The target was the Coenzyme Q-binding protein COQ10 START domain-containing protein from Bacteria.

Target sequence: MKIYELNVSHQVNAPIEEVFDFFSKPENLSKITPAKMGFNVLTPSPIKMQRGALIEYTIKVFGLPLRWRTLITTYEPPKKFVDEQLKGPYSFWHHTHTFKPNKDGVLISDVVKYSIPLGILGRALHYIWIRNDLNRVFNYRKEVIDKIFTKNEVKKSKEHK

Starting antibody Fv, numbered sequentially along each chain: VH: EVQLVQSGAEVKKPGASVKVSCKASGYTFTSYRLHWVRQAPGQGLEWIGYIITSNGRTTYRRKFQGRVTMTADTSTSTVYMELSSLRSEDTAVYYCARLTVGSYEKTYWGQGTLVTVSS VL: DVQVTQSPSSLSASVGDRVTITCRSSQSLSLNEKIKFLSWYLHKPGKAPQLLIYEASKRASGVPDRFSGSGSGTDFTLTISSLQPEDFATYYCQQSRSKTYTFGQGTKVEIK

Backbone model:
Amino acid sequence: MKIYELNVSHQVNAPIEEVFDFFSKPENLSKITPAKMGFNVLTPSPIKMQRGALIEYTIKVFGLPLRWRTLITTYEPPKKFVDEQLKGPYSFWHHTHTFKPNKDGVLISDVVKYSIPLGILGRALHYIWIRNDLNRVFNYRKEVIDKIFTKNEVKKSKEHK
Amino acid sequence: EVQLVQSGAEVKKPGASVKVSCKASGYTFTSYRLHWVRQAPGQGLEWIGYIITSNGRTTYRRKFQGRVTMTADTSTSTVYMELSSLRSEDTAVYYCARLTVGSYEKTYWGQGTLVTVSS
Amino acid sequence: DVQVTQSPSSLSASVGDRVTITCRSSQSLSLNEKIKFLSWYLHKPGKAPQLLIYEASKRASGVPDRFSGSGSGTDFTLTISSLQPEDFATYYCQQSRSKTYTFGQGTKVEIK
Repeated sequence: MKIYELNVSHQVNAPIEEVFDFFSKPENLSKITPAKMGFNVLTPSPIKMQRGALIEYTIKVFGLPLRWRTLITTYEPPKKFVDEQLKGPYSFWHHTHTFKPNKDGVLISDVVKYSIPLGILGRALHYIWIRNDLNRVFNYRKEVIDKIFTKNEVKKSKEHK
Repeated sequence: EVQLVQSGAEVKKPGASVKVSCKASGYTFTSYRLHWVRQAPGQGLEWIGYIITSNGRTTYRRKFQGRVTMTADTSTSTVYMELSSLRSEDTAVYYCARLTVGSYEKTYWGQGTLVTVSS
Repeated sequence: DVQVTQSPSSLSASVGDRVTITCRSSQSLSLNEKIKFLSWYLHKPGKAPQLLIYEASKRASGVPDRFSGSGSGTDFTLTISSLQPEDFATYYCQQSRSKTYTFGQGTKVEIK
């Protein structure tokens, strides 16, 4: 089983508890996910975020809605939480969210470890697509988070990255 | 219970400065930014700016840029707002507030501080 | 700076009336279908302002169901379905889309 890793970080000029509280509410995830992905939380609100919390949602893969069930396996507010797939489109999914305060606010870090079904040929094709999709999702997430917390002027400070 | 307690009323002459304090309790002081909002007699609410208490970074409304300074003292859990070069138009009740960002359920406000600018 | 303008500036109403206040912004306050940077506040003389609605349509904790908000883009509405005696106050919309926040000029709701 080939394990891939996506490692992204994002500096946000905001207090750590403002940021952590936003991310720790699963109903906010749809707000920072591209609409094209059809992300919809099925678990009724409010969801108590804690170790052992079970969250179900749908996501569109190639236009088809799929159920995705995840478990919160670590919950250490305001610093860290981990979600892992119990059932969904991956063979393996482990997502670590880390929040580190610094002089410029909070550094948000996401480490996603995942594997893809369908053998060696399927892995090559799906990795090309899935990696690009994950990068799109996290780039969109960065843009939205900046607009929520830091309110940066988009037209004046175009990001090189 | 979250509380924001402000310093008492002030009377100032035009050209002077005023420094209003806001002491926070009932939560971790460095976990949220604090805002200042004022209301002049017969006028609506006017946002002045905020300070991120954990690192001292500020954002001010343009019309106050250069006249307002906000500071935070983490050892006393107190934020200060100083407004200089006072004019009669600056007569207002000044509020400190914890306004939420994103989907958050409550705001918390100080009791208000009346600043009167008269000759 | 993003400007927000309320209408009307004042109104007279009786207990039990349905009241509608509008807020128009100089720029879109919708980031996407799910994020709207508009809040509604109630303010009575001698009291601190009280949050009623956040994200254009969500009631703050403890706010009665007679208060509702709607809208997107540049046009937003606060509705009080059946006005109560405690609802006579000044109402403000407030944008948080830009670095600098802005309140509307206020709508005073008076007893008829």

All structures and outcomes described here were predicted rather than measured, and may not reflect real binding.

## Mutant 1

The starting Fv, the first working design, received heavy p.Ile52Tyr + heavy p.Tyr104Asn. Ile52 had rested against target Asn13 and Pro15, and Tyr104 against target Asp21 and Lys25. With these swaps, engagement was predicted to be preserved, and neither was kept. Heavy Tyr52 added contact with target Ala14 and a hydrogen bond to the Asn13 backbone, but heavy Asn104 only grazed target Lys25, so gains and losses may have cancelled.

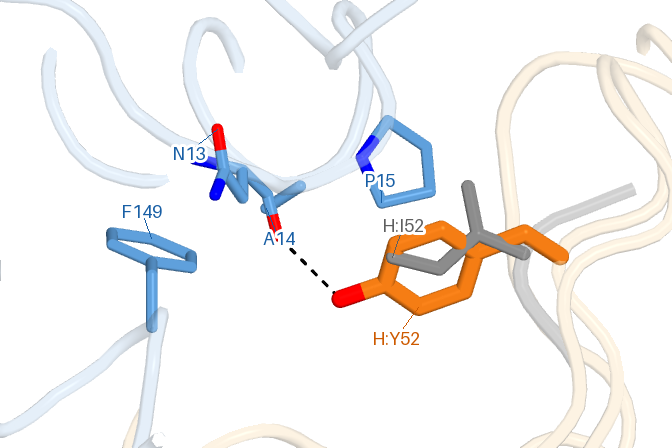
Heavy p.Ile52Tyr (old side chain gray, new orange) beside target Asn13, Ala14 and Pro15 (blue). Dashes in these pictures mark polar contacts in a single prediction; only those that persist from model to model count as bonds in the text.

## Mutant 2

Next came heavy p.Ser103Leu + light p.Arg97Asp. Ser103 had skirted target Lys25, Asn28 and Lys31, while Arg97 lay near the similarly charged target Lys147. The pair yielded a predicted equivalent of the working design and was set aside. Heavy Leu103 reached target Phe22 and Ile148, and light Asp97 made no stable contact. Losses elsewhere, at target Phe149 and Lys151, possibly offset the new hydrophobic packing.

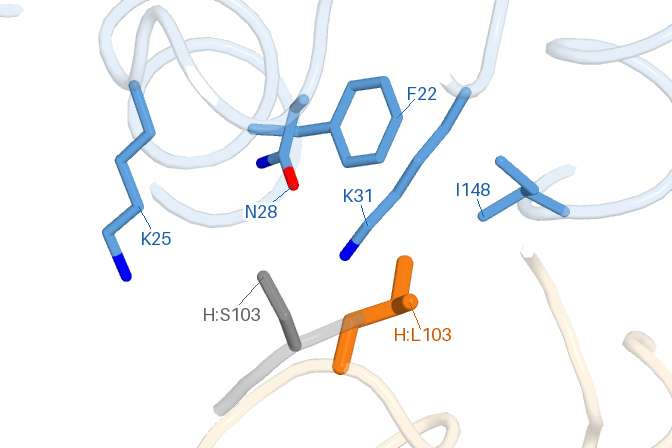
Heavy p.Ser103Leu with target Phe22, Lys25 and Ile148.

## Mutant 3

Heavy p.Tyr104Trp + light p.Leu31Ile replaced the tyrosine beside target Asp21 and Lys25 and a leucine against target Val144 and Lys147. The combination was modelled as neutral for binding and was not retained. Heavy Trp104 lay against target Glu18 instead, while light Ile31 kept both partners, as might be expected of a similar aliphatic residue.

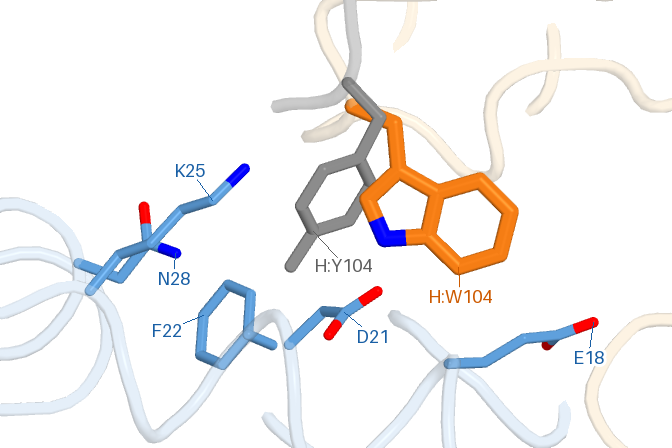
Heavy p.Tyr104Trp with target Glu18, Asp21 and Lys25.

## Mutant 4

This mutant carried heavy p.Arg33Asn + light p.Phe37Tyr. Arg33, in CDR-H1, had touched target Pro15, formed a salt bridge and a backbone hydrogen bond with Glu18, and bonded to the Phe149 backbone. Light Phe37 had covered target Lys147 and Ile148. Predicted binding afterwards was far weaker, and the pair was discarded. No reliable pose emerged. Losing the salt bridge was a plausible cause, although neither swap was tested alone.

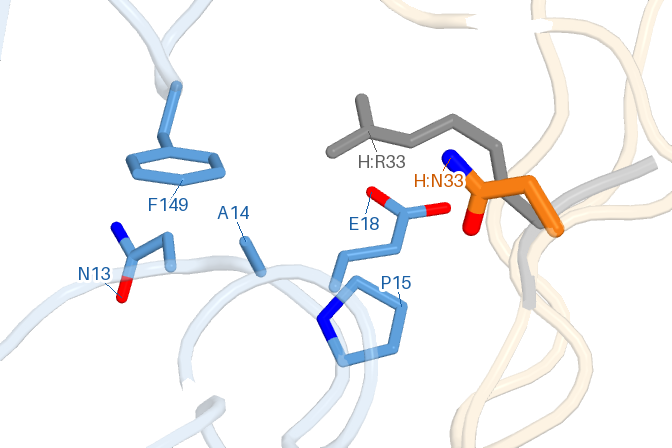
Heavy p.Arg33Asn with target Pro15, Glu18 and Phe149.

## Mutant 5

Heavy p.Asn55Glu + light p.Lys34Glu introduced two acids. Asn55 had hydrogen-bonded to the target Lys103 backbone; light Lys34 had bonded to target Ser30 and leaned on Lys31. With both swaps, engagement was expected to be impaired, so the working design stood. Light Glu34 kept its contacts and added a bond to the target Lys31 backbone, whereas heavy Glu55 sat near target Asp104. Repulsion there may have explained why several other heavy-chain contacts disappeared.

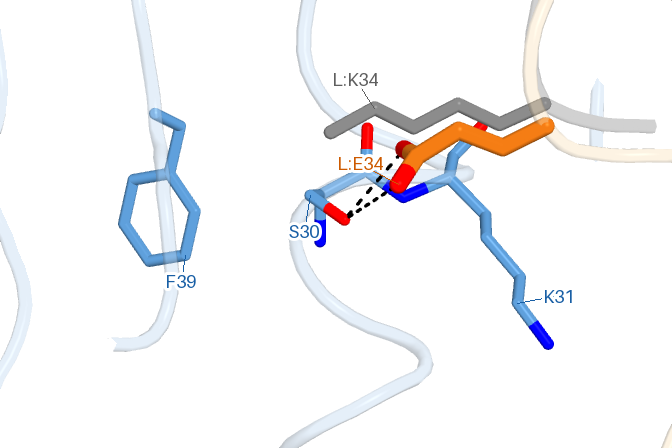
Light p.Lys34Glu with target Ser30 and Lys31.

## Mutant 6

Light p.Lys34Gln + light p.Ser98Gln changed the lysine at target Ser30 and Lys31 and a serine that brushed target Lys151. The swaps gave an equivalent predicted binder and were not adopted. Light Gln34 added a hydrogen bond to the target Ser30 backbone, and light Gln98 stayed peripheral, suggesting that the lysine's charge was dispensable.

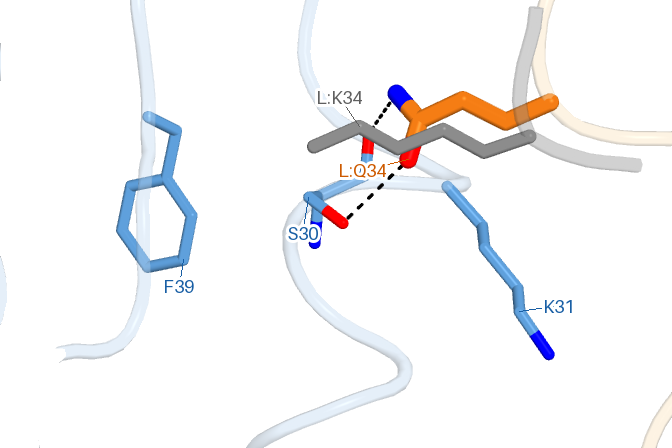
Light p.Lys34Gln with target Ser30 and Lys31.

## Mutant 7

Heavy p.Arg33Glu + light p.Ser96Gly replaced the salt-bridge partner of target Glu18 and a serine whose backbone bonded to target Lys151. The pair was computed to be strongly unfavorable for binding and was dropped. The complex could not be modelled with confidence, but an acid facing target Glu18 would probably turn attraction into repulsion. Glycine may also have loosened CDR-L3.

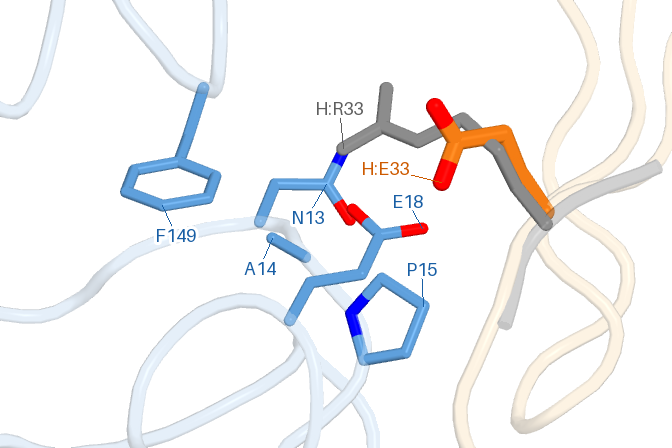
Heavy p.Arg33Glu, overlaid on the working design's pose, with target Pro15, Glu18 and Phe149.

## Mutant 8

Light p.Leu31Gln + light p.Ile35Asp both fell in CDR-L1, where the leucine had met target Val144 and Lys147, and the isoleucine target Lys31 and Ile148. Modelled binding afterwards was much weaker, and the swaps were rejected. No dependable pose was available, though polar side chains presumably suited this largely hydrophobic helical surface poorly.

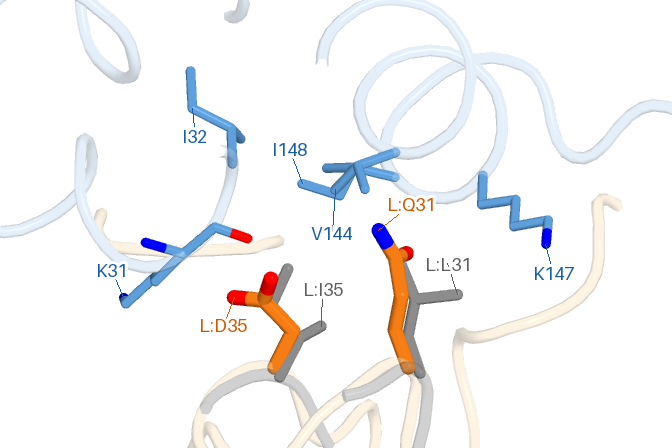
Light p.Leu31Gln + light p.Ile35Asp, overlaid on the working design's pose, with target Lys31, Val144, Lys147 and Ile148.

## Mutant 9

Heavy p.Tyr32Lys + heavy p.Arg33Trp altered a tyrosine lying against target Glu17 and Glu18 and the arginine paired with Glu18. With these swaps, engagement was predicted to be severely impaired, and neither was kept. Heavy Lys32 retained only target Glu17, while heavy Trp33 lay along target Asn13, Ala14 and Pro15. Heavy Ile52 and Arg57 lost their packing. Aromatic bulk apparently could not replace the salt bridge.

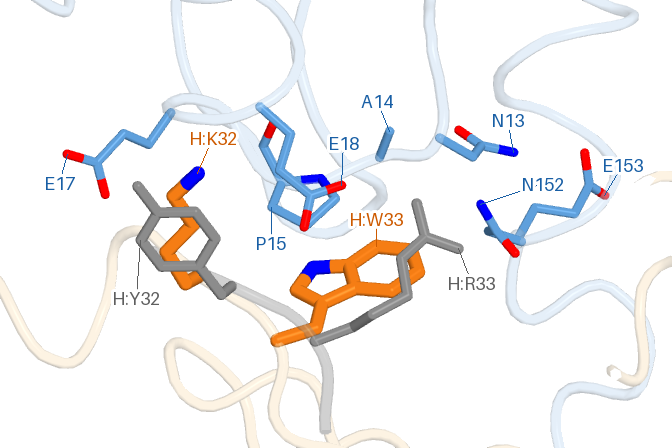
Heavy p.Tyr32Lys + heavy p.Arg33Trp with target Asn13, Pro15, Glu17 and Glu18.

## Mutant 10

In heavy p.Ile52Asp + light p.Asn32Gln, the isoleucine had contacted target Asn13 and Pro15, and the asparagine had hydrogen-bonded to target Tyr140 and the Lys31 backbone. The pair yielded a far looser predicted binder and was abandoned. Its placement was uncertain, leaving the cause open: aspartate may have been costly to bury against proline, or glutamine too long for the original bonds.

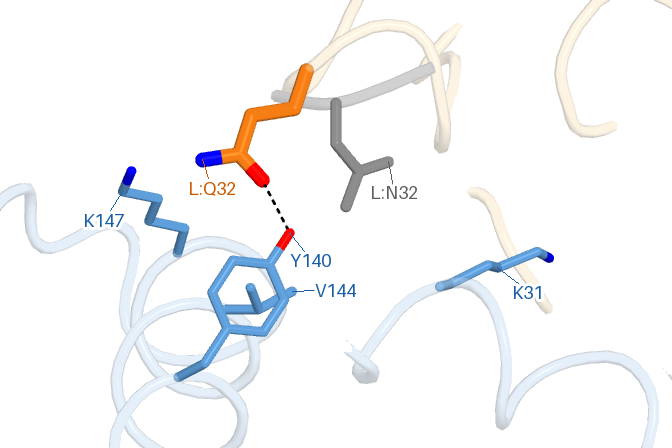
Light p.Asn32Gln with target Lys31 and Tyr140.

## Mutant 11

Light p.Lys34Ser + light p.Glu55Trp exchanged the lysine at target Ser30 and Lys31 and a glutamate salt-bridged to that same Lys31. Together they were neutral for predicted binding and were not carried forward. Light Ser34 touched only target Lys31, while light Trp55 settled against target Phe22 and Lys31, perhaps compensating for the lost polar bonds.

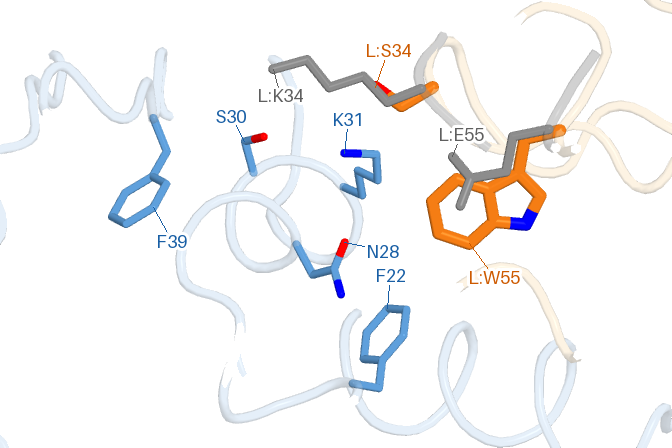
Light p.Lys34Ser + light p.Glu55Trp with target Phe22, Ser30 and Lys31.

## Mutant 12

Heavy p.Tyr104Gln + light p.Arg97Val revisited the tyrosine on target Asp21 and Lys25 and the arginine near target Lys147. Predicted binding afterwards was stronger, and this mutant became the working design. Heavy Gln104 only grazed target Glu18 and Asp21, as light Val97 did target Lys151. Relief of charge repulsion may have helped, but mutant 2 had also removed the arginine without a net gain, so the contacts did not fully explain the result.

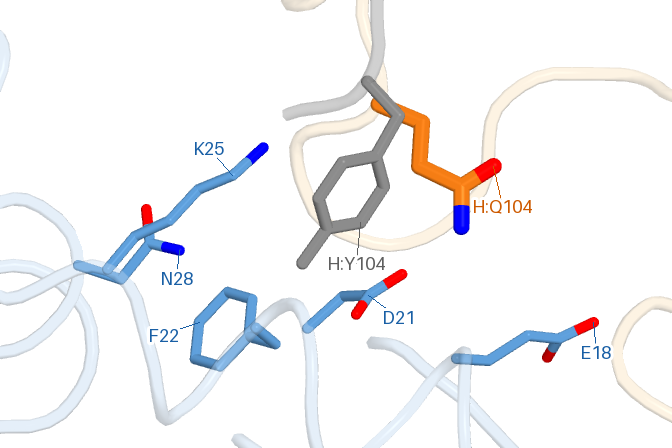
Heavy p.Tyr104Gln with target Glu18, Asp21 and Lys25.

## Mutant 13

Heavy p.Tyr32His + heavy p.Asn55Lys followed. In the new working design, the tyrosine touched target Glu18 and bonded to Asp21, while the asparagine still bonded to the target Lys103 backbone. With both swaps, engagement was expected to be preserved, and they were left out. Heavy His32 rested on target Glu17 and heavy Lys55 on target Lys103, suggesting that packing could substitute for those bonds.

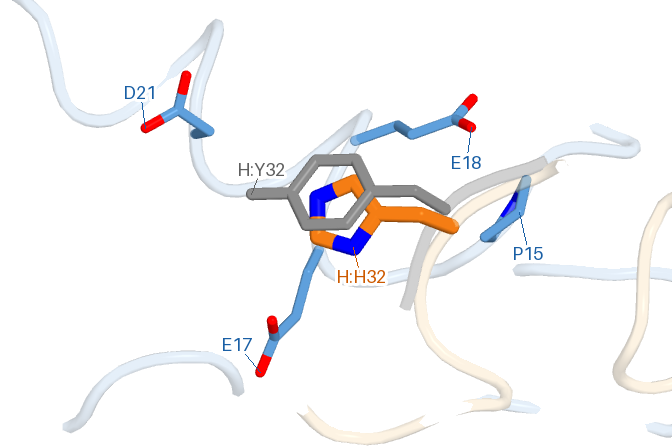
Heavy p.Tyr32His with target Glu17, Glu18 and Asp21.

## Mutant 14

Heavy p.Arg57Ser + light p.Tyr101Trp replaced an arginine salt-bridged to target Asp104 and a tyrosine in marginal contact with target Lys151. The pair yielded a tighter predicted binder and joined the working design. Heavy Ser57 and Asn55 now both hydrogen-bonded to target Asn13, and heavy Ile52 regained contact with it. The smaller residue may have let CDR-H2 settle there, although the still peripheral light Trp101 could have contributed.

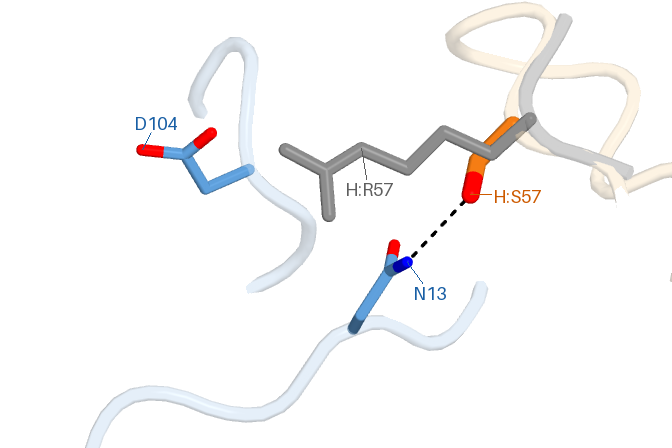
Heavy p.Arg57Ser with target Asn13 and Asp104.

## Mutant 15

The single swap heavy p.Ser31Tyr enlarged a CDR-H1 residue that had touched target Glu17. It was modelled as favorable for binding and was kept. Heavy Tyr31 spread across target Ile16, Glu17 and Pro78 and formed a backbone-to-backbone hydrogen bond with Glu17. This broader packing probably outweighed the lost contact between heavy Tyr32 and target Glu18.

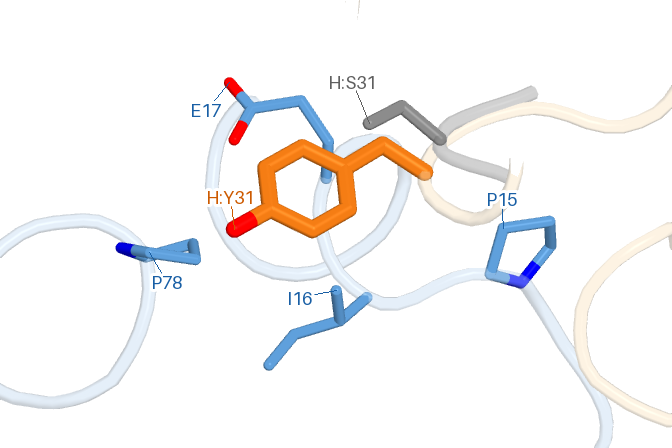
Heavy p.Ser31Tyr with target Ile16, Glu17 and Pro78.

## The resulting design

The best design overall was mutant 15, carrying heavy p.Ser31Tyr + heavy p.Arg57Ser + heavy p.Tyr104Gln + light p.Arg97Val + light p.Tyr101Trp. It was predicted to bind far better than the starting Fv, with a confidently modelled interface.

Final sequence: VH: EVQLVQSGAEVKKPGASVKVSCKASGYTFTYYRLHWVRQAPGQGLEWIGYIITSNGSTTYRRKFQGRVTMTADTSTSTVYMELSSLRSEDTAVYYCARLTVGSQEKTYWGQGTLVTVSS VL: DVQVTQSPSSLSASVGDRVTITCRSSQSLSLNEKIKFLSWYLHKPGKAPQLLIYEASKRASGVPDRFSGSGSGTDFTLTISSLQPEDFATYYCQQSVSKTWTFGQGTKVEIK

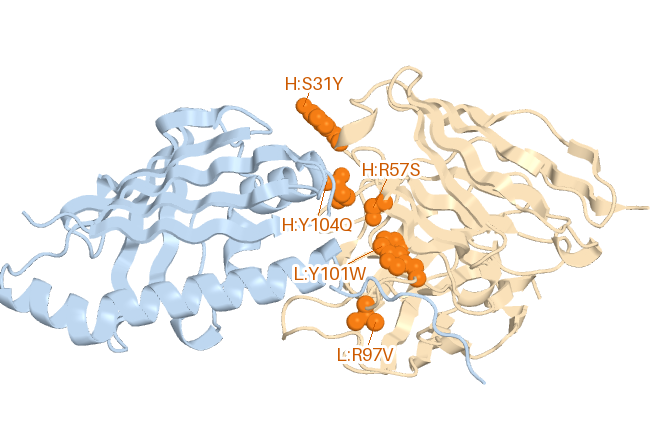
The whole final complex, with the target pale blue, the binder pale orange and the side chains differing from the start as orange spheres.

On the heavy chain, the predictions favored arginine at position 33, facing target Glu18; every mutant that replaced it fared far worse, though each carried a second swap. They also favored tyrosine at heavy 31, over target Ile16 and Pro78, the only gain traced to one swap. Near target Asn13 and Pro15, the preference appeared to be a hydrophobic or aromatic residue at heavy 52 and small hydrogen-bonding residues at heavy 55 and 57.

On the light chain, the favored designs kept hydrophobic residues at 31, 35 and 37 against target Val144, Lys147 and Ile148, and asparagine at light 32 bonded to target Lys31 and Tyr140. Light 34 and heavy 104 tolerated varied side chains, and heavy Gln104 with light Val97 was favored as a pair. Judging from paired swaps, the predictions argued against acids at heavy 33, 52 and 55, and against making light 31 and 35 polar together.